# An antibody Fv against a DUF960 protein: mutations at the interface

The binder covers a surface built from one face of a helix, a short strand and a loop near the target's N-terminus, where hydrophobic side chains lie among glutamines and other polar residues. The target is a DUF960 domain-containing protein from Bacillales, and the binder is an antibody Fv. All structures and outcomes described here are predicted by a model, and none comes from an experiment.

Target sequence: MFEPNKLFYMTRAIAEELPVEHQQFIVQYILKHHQQLTDYLQIFEFYIEDDQQWFIQRQEEPERETTIFVELTTARPIERKVWIMDQVDHVMMLFPEDY

Starting design: VH: QVQLQQSGPRLVRPSQTLSLTCAISGDSVTSDLVSWNWIRQSPSRGLEWLGYTAYLDDWYNDYAVSVKSRITVNPDTSRNQFTLQLNSVTPEDTALYYCARSDLLSSFDYWGQGTLVTVSS VL: QSALTQPASVSGSPGQSITISCTGTSSDVGGYYYVSWYQQHPDKAPKVLLYYNNKRPSGVSSRFSGSKSGNTASLTISGLQAEDQADYHCSSNMWFIHTVFGGGTKLTVL

Modelled complex:
């Protein structure tokens, strides 16, 4: 799942609303950890703690989560949930409300 | 400063293998989150991406459908370079060949000087 | 899958603004790829002008700007200068792995 050479797509909402720097951190995480991603749905919950950007990455099968510090250089911290879905022939980045 | 220096033959006969080398300075062929690409240019087809090699947790390769059966892109970590091999060439493979680095999330930011390869008898 | 369509040539006079279009078919599922633009002078390798539709690398003049609407990206060159005479290429990518180039546009400065 999430093989690095899969086609990658995003919704218009992602392209317009999620800062590019946040998109890059998600893609980097997927590329680096793809062999450990065992659920077709990966969830990234961006949150702010002490004016710094973090996300919780999690999946349901098997259930697990990892907390990551996001070192931003240009974008402002945000609080937003993002989904990454492996749809067999491609990978899609979307907000839950885009589904 | 990243620099890409190309080398290889400029004349190749039909049915033979075209081989080009791209030497990297100012970066590593194993650098994280970059890919090492070959792109060619001809008057009839413009710019055409051919394929890449990239090191993530292992070596990954992908190739354009038009050449996938004939192409190999290989890294050489000991010499900090990567190579193009294109088998069974025809005159339609005559082109100006470039190597290029891509930041995996943006664009081709560094290009080699180009090598004009002619395929003819 | 589909090549990007660019006009074969455009022309303008010094000081004018010109726009070069780059049109793709959406191959996708509400998806949307980022477009990059490259300038290529004769006998030179391409040089990146814009990435992520409208971001300029350090050292690229603010006379170059980009936009994207639907399946069409646009490169705009304002205050046209003689040195802007070159070939211009658009590209789109799906992650770092797949790149498709447009056919190229020759800009002539009159």
């Amino acid at each position: 799942m999430f093989e690095p050479n899969k086609l990658f797509y995003m919704t218009r909402a992602i392209a317009e609303e999620l800062p590019v720097e946040h998109q890059q951190f998600i893609v980097q995480y997927i590329l680096k950890h793809h062999q450990q991603l065992t659920d077709y749905l990966q969830i990234f919950e961006f949150y702010i703690e002490d004016d710094q950007q973090w996300f919780i990455q999690r999946q349901e099968e098997p259930e697990r989560e990892t907390t990551i510090f996001v070192e931003l250089t240009t974008a402002r911290p945000i609080e937003r949930k993002v989904w990454i879905m492996d749809q067999v022939d491609h990978v899609m980045m979307l907000f839950p409300e885009d589904y | 400063q990243v620099q890409l220096q190309q080398s290889g033959p400029r004349l190749v006969r039909p049915s033979q293998t075209l081989s080009l080398t791209c030497a990297i300075s100012g970066d590593s062929v194993t650098s994280d989150l970059v890919s090492w690409n070959w792109i060619r240019q001809s008057p009839s087809r413009g710019l055409e991406w051919l394929g890449y090699t990239a090191y993530l947790d292992d070596w990954y390769n992908d190739y354009a459908v038009s050449v996938k059966s004939r192409i190999t892109v290989n890294p050489d970590t000991s010499r900090n370079q990567f190579t193009l091999q294109l088998n069974s060439v025809t005159p339609e493979d005559t082109a100006l060949y470039y190597c290029a680095r891509s930041d995996l999330l943006s664009s081709f930011d560094y290009w080699g000087q180009g090598t004009l390869v002619t395929v003819s008898s | 899958q589909s090549a990007l369509t660019q006009p074969a040539s455009v022309s303008g006079s010094p000081g004018q603004s010109i726009t070069i279009s780059c049109t793709g078919t959406s191959s996708d599922v509400g998806g949307y790829y980022y477009v990059s633009w490259y300038q290529q002078h004769p006998d030179k390798a391409p040089k990146v002008l814009l990435y992520y539709n409208n971001k300029r690398p350090s050292g690229v003049s603010s006379r170059f700007s980009g936009s994207k609407s639907g399946n069409t990206a646009s490169l705009t060159i304002s205050g046209l200068q003689a040195e802007d005479q070159a070939d211009y290429h658009c590209s789109s990518n799906m992650w770092f792995i797949h790149t498709v180039f447009g056919g190229g546009t020759k800009l002539t400065v009159l």

Binder residues carry the prefix H: for the heavy chain or L: for the light chain, and target residues have no prefix. Numbering is sequential along each chain and follows no antibody scheme. On the target, the loop includes P4 and N5, the strand F8, Y9 and M10, and the helical face runs from V20 to Q35. Each round is made from and compared with the reference, the best design so far, which is initially the starting design.

## Round 1: G to A at position L:31, Y to F at L:33, Y to L at L:34

Together, these three CDR-L1 mutations are predicted to be harmless but bring no gain, so the reference stands. L:G31 grazes Y9 and M10, whereas alanine finds no lasting contact. The ring at L:33 moves from Y9 to M10. L:Y34 lies against M10 and hydrogen bonds to Q23, while leucine, lacking a hydroxyl, rests on V20. L:Y32 also leaves A15. The new hydrophobic contacts may offset the losses.

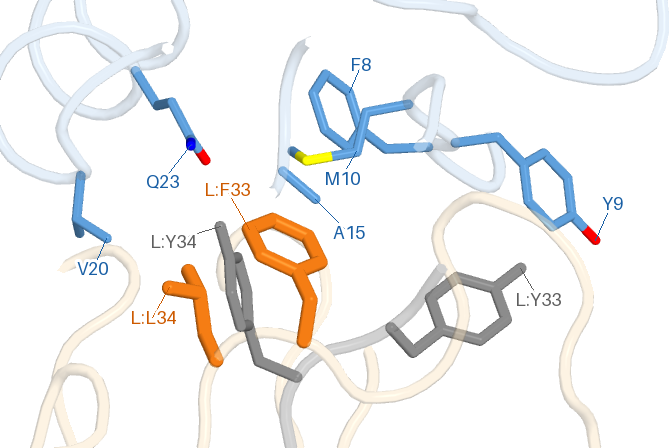
Y to L at L:34 and Y to F at L:33 near Y9, M10, V20 and Q23, with old side chains gray, new ones orange and target residues blue. Here and below, any dashes link polar atoms that lie close in one sampled model; the text counts only contacts that most of the models share.

## Round 2: D to G at position H:57

Glycine at this CDR-H2 position is predicted to be helpful, and the variant becomes the reference. The aspartate's hydrogen bond to Q35 gives way to a glancing contact, but new hydrogen bonds run from the backbone of H:L56 to H34 and from that of H:N61 to N5. Glycine permits backbone angles that other residues disfavor, which may let the loop settle against the target.

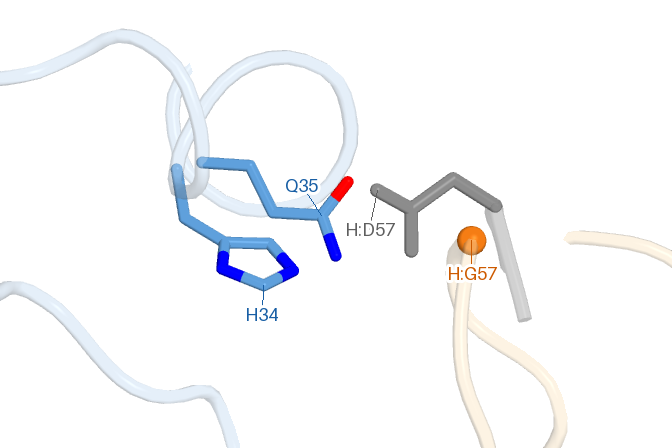
D to G at H:57, with H34 and Q35.

## Round 3: Y to N at position L:52

With asparagine in this CDR-L2 position, the design is more likely to bind, by the model, and the mutation is carried forward. The smaller side chain still sits against V20 and Q24, although the tyrosine's hydrogen bond to Q24 disappears. Elsewhere, L:K55 gains a hydrogen bond to T74 and L:I97 meets L7. Removing the bulky ring plausibly lets the light chain fit more closely.

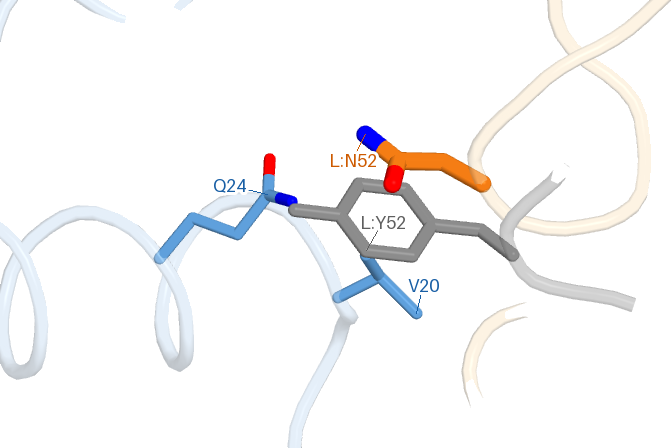
Y to N at L:52, with V20 and Q24.

## Round 4: M to P at position L:94

Proline here in CDR-L3 is predicted to be neutral and is not adopted in this round. Methionine lies against F8 and Y9 on the strand, whereas proline makes no stable contact, and L:I97 loses L7. The methionine's packing therefore seems dispensable, or else a stiffer loop compensates for it.

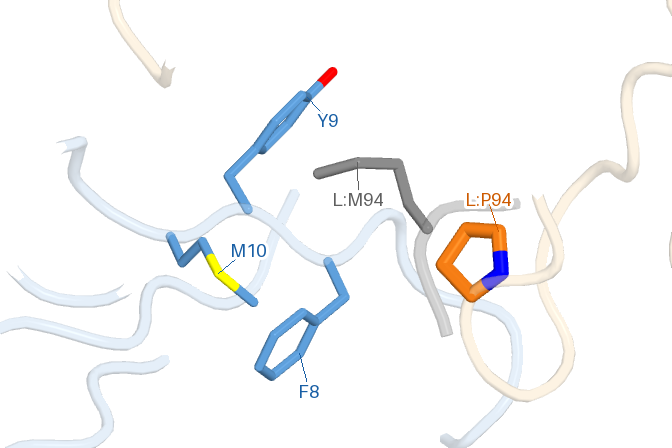
M to P at L:94, with F8, Y9 and M10.

## Round 5: D to N at position H:32

This CDR-H1 mutation is predicted to be very harmful, and the reference is unchanged. H:D32 only brushes K32, and the model cannot place the asparagine variant with confidence. Losing a negative charge near the lysine could matter, but there are no reliable new contacts to explain so large an effect.

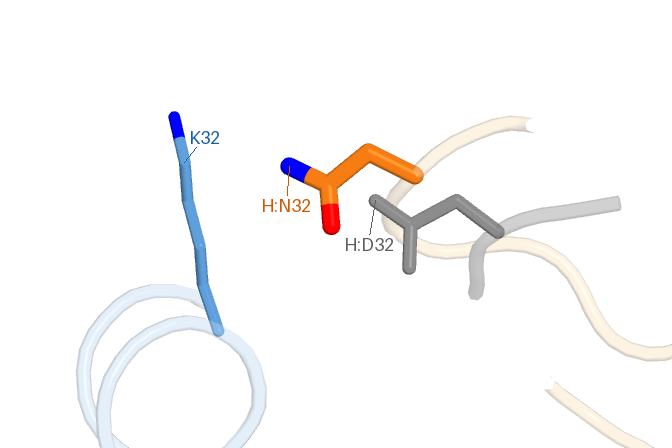
D to N at H:32, with K32.

## Round 6: Y to V at position H:60

Valine at this CDR-H2 site makes the design far less likely to bind, by the model, and is dropped. Tyrosine spans E3 and P4 in the loop and H34 on the helix, while the short, branched valine reaches only P4. The backbone hydrogen bond from H:N61 to N5 is lost, as is the contact of L:I97 with L7. New contacts of H:D62 with N5 and L:H98 with L7 apparently do not compensate.

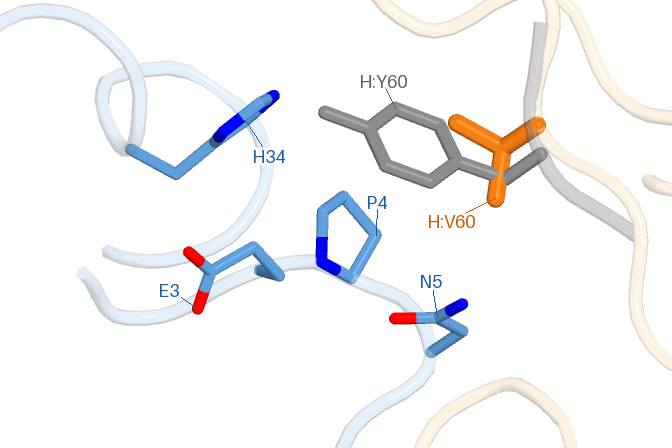
Y to V at H:60, with E3, P4, N5 and H34.

## Round 7: L to Y at position H:33

Tyrosine in this CDR-H1 position is predicted to be strongly harmful, so leucine stays. H:L33 nestles against L31 and K32, while tyrosine lies on Q28, a helical turn away. The backbone hydrogen bonds to H34 and N5 vanish, and L:I97 leaves N5. The ring may be too large for the leucine's place and so displace neighboring CDR-H2.

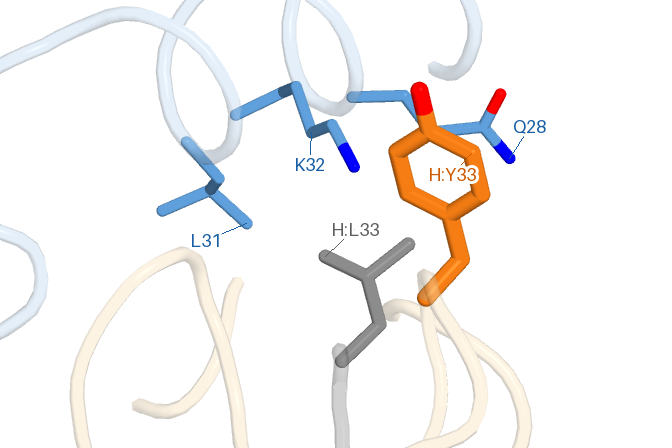
L to Y at H:33, with Q28, L31 and K32.

## Round 8: Y to L at position H:60

By the model, leucine at H:60 leaves the design much less likely to bind, and it is not kept. Like valine, it retains P4 but misses E3 and H34. The backbone hydrogen bonds to H34 and N5 are lost, along with the bond from L:K55 to T74. A new salt bridge between H:D32 and K32 and a contact of L:Y32 with M10 do not rescue it. Hydrophobicity alone seems insufficient here.

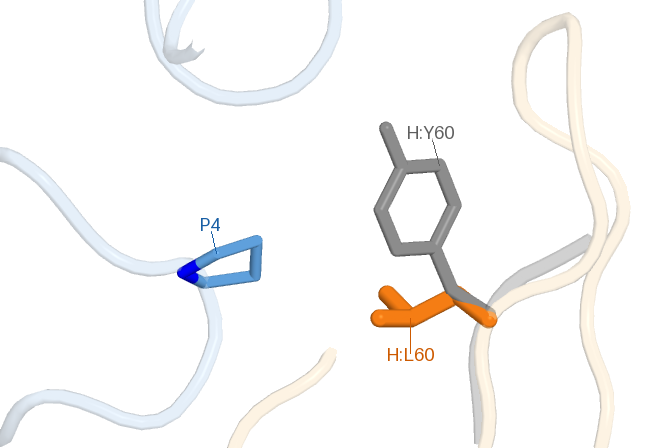
Y to L at H:60, with P4 and the old binder laid onto the new pose.

## Round 9: Y to N at position H:60

Asparagine at the same site is predicted to be harmless, with no advantage, so the reference keeps tyrosine. It too touches only P4, and L:I97 loses N5 and L7. However, the backbone hydrogen bonds survive, H:Y52 and H:D58 gain hydrogen bonds to N5 and H34 respectively, and H:D32 forms a salt bridge with K32. The ring thus appears replaceable if the surrounding polar network holds. In particular, tyrosine and asparagine both preserve the bond from H:N61 to N5, which valine and leucine lose.

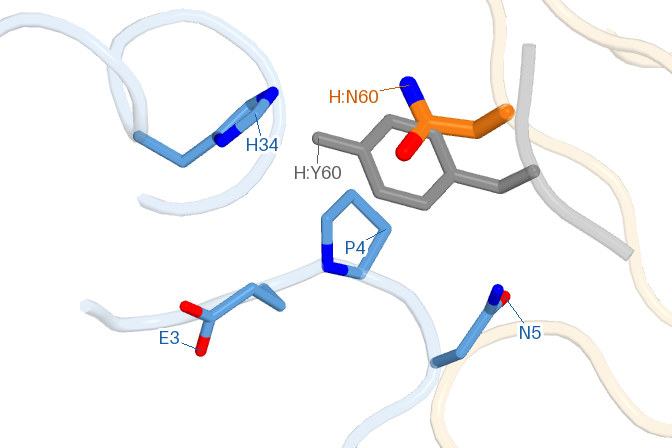
Y to N at H:60, with E3, P4, N5 and H34.

## Round 10: N to T at position L:52, W to V at L:95, F to V at L:96

This combination across CDR-L2 and CDR-L3 is about as likely to bind as the reference, by the model, and does not replace it. Threonine keeps V20 but not Q24. L:W95 contacts F8 and V27, while its replacement contacts L7 and F8, and valine at L:96 keeps L31 but not P4. The links from L:K55 to T74 and L:I97 to L7 are lost. In this combination, smaller hydrophobic residues seem to cover F8 and L31 adequately.

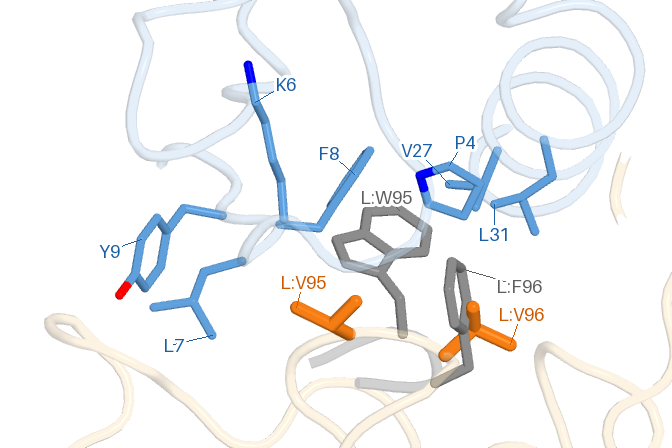
W to V at L:95 and F to V at L:96, with P4, L7, F8, V27 and L31.

## Round 11: S to L at position H:102, M to P at L:94, I to T at L:97

Jointly these mutations are predicted to be helpful, and all three enter the reference. Neither serine nor leucine at H:102, in CDR-H3, holds a contact with the target. In CDR-L3, proline merely grazes F8 where methionine covers F8 and Y9, and threonine keeps N5 but gives up the isoleucine's K6 and L7. L:Y33 gains Y9. These contacts do not readily explain the improvement, which may involve loop shape. Proline alone is neutral in round 4, and no single mutation can be credited.

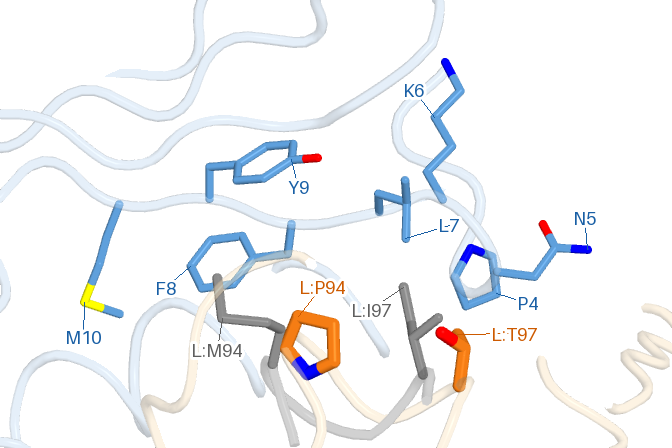
I to T at L:97 and M to P at L:94, with the target from P4 to M10.

## Round 12: L to N at position H:105, Y to G at L:33, F to W at L:96

The three mutations together are predicted to be very harmful and are discarded. At H:105, in CDR-H3, packing against Q28 becomes a hydrogen bond. L:Y33 lies across F8, Y9 and M10 and hydrogen bonds to the M10 backbone, all of which glycine forfeits. Tryptophan at L:96 keeps L31 and exchanges V27 for P4. L:Y32 picks up Y9, while L:N52 loses Q24. Uncovering the strand is a plausible cause, though this round does not isolate it.

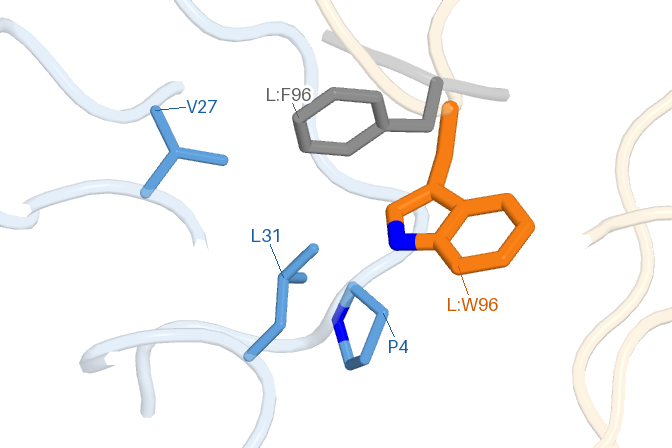
F to W at L:96, with P4, V27 and L31.

## Round 13: Y to T at position L:34

The threonine variant is less likely to bind, by the model, so this CDR-L1 tyrosine remains. L:Y34 rests on V20 and Q23 and hydrogen bonds to the latter, while threonine retains only V20. Its hydroxyl probably sits too near the backbone to reach the glutamine. L:Y33 also loses Y9, and L:N52 loses Q24. Leucine is tolerated here in round 1, but alongside other mutations and in an earlier reference, so the value of tyrosine may depend on context.

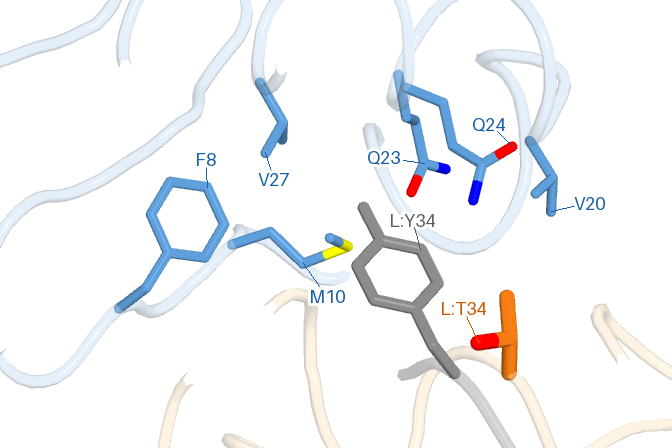
Y to T at L:34, with M10, V20, Q23 and Q24.

## Round 14: N to L at position L:53

Leucine at this CDR-L2 position is predicted to be severely harmful and is not retained. Asparagine only skims V20, and leucine has no persistent contact. The larger change is at L:Y33, which loses F8, Y9 and its hydrogen bond to the M10 backbone, although the H:L105 backbone gains a bond to Q24. The asparagine may act indirectly, helping to position CDR-L1 over the strand.

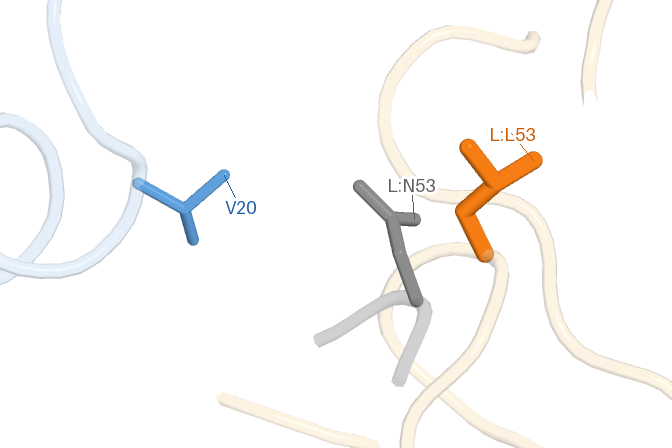
N to L at L:53, with V20.

## Round 15: L to F at position H:56

Phenylalanine in this CDR-H2 position is predicted to be harmful, and the reference stands. It preserves the leucine's contact with P4 and backbone hydrogen bond to H34, and also reaches L31. H:L33 gains Q28, and H:L105 gains packing and a backbone hydrogen bond with Q24. Against this, H:L104 loses L31, L:Y33 loses F8 and L:N52 loses Q24. The ring may compete for a surface that is already covered and shift the rest of the interface.

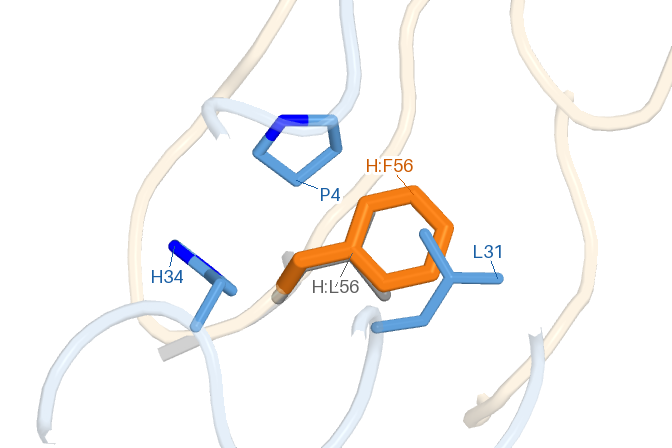
L to F at H:56, with P4, L31 and H34.

## The best design

The design from round 11 ranks highest and is far more likely to bind than the starting design, by the model, with a confidently predicted interface. It carries D to G at position H:57, S to L at H:102, Y to N at L:52, M to P at L:94 and I to T at L:97.

Final design: VH: QVQLQQSGPRLVRPSQTLSLTCAISGDSVTSDLVSWNWIRQSPSRGLEWLGYTAYLGDWYNDYAVSVKSRITVNPDTSRNQFTLQLNSVTPEDTALYYCARLDLLSSFDYWGQGTLVTVSS VL: QSALTQPASVSGSPGQSITISCTGTSSDVGGYYYVSWYQQHPDKAPKVLLYNNNKRPSGVSSRFSGSKSGNTASLTISGLQAEDQADYHCSSNPWFTHTVFGGGTKLTVL

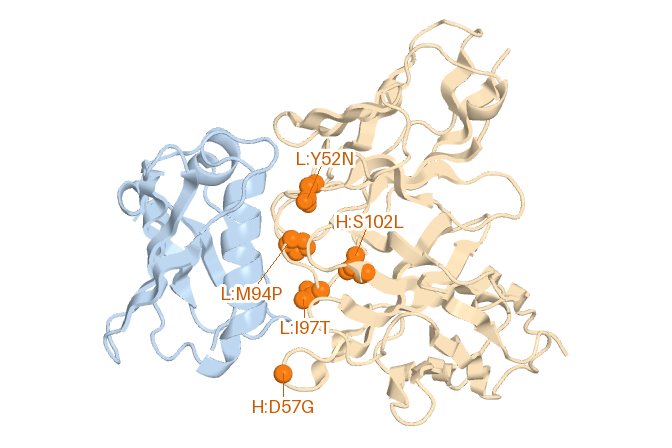
The whole final complex, with the target pale blue, the binder pale orange and side chains that differ from the start as orange spheres.

## What this target wants from a binder

Along the helix, the predictions favor hydrophobic side chains of fitting size. H:L33, H:L104 and L:F96 surround L31, H:L105 covers Q28, and L:W95 spans F8, V27 and I30. Valines are tolerated at L:95 and L:96 in the one combination tried. Near V20, the favored residues are a compact asparagine at L:52 and a tyrosine at L:34 that reaches Q23. The strand is covered mainly by L:Y33, which supplies both a broad ring and a hydrogen bond to the M10 backbone.

Around P4, N5 and H34, the predictions favor a CDR-H2 that hydrogen bonds through its backbone, with leucine at H:56, glycine at H:57 and tyrosine or asparagine at H:60. They disfavor valine or leucine at H:60, the larger aromatic residues tried at H:33 and H:56, and threonine at L:34. They also favor keeping H:D32 and L:N53, which hardly contact the target, yet whose tested replacements carry a large predicted cost.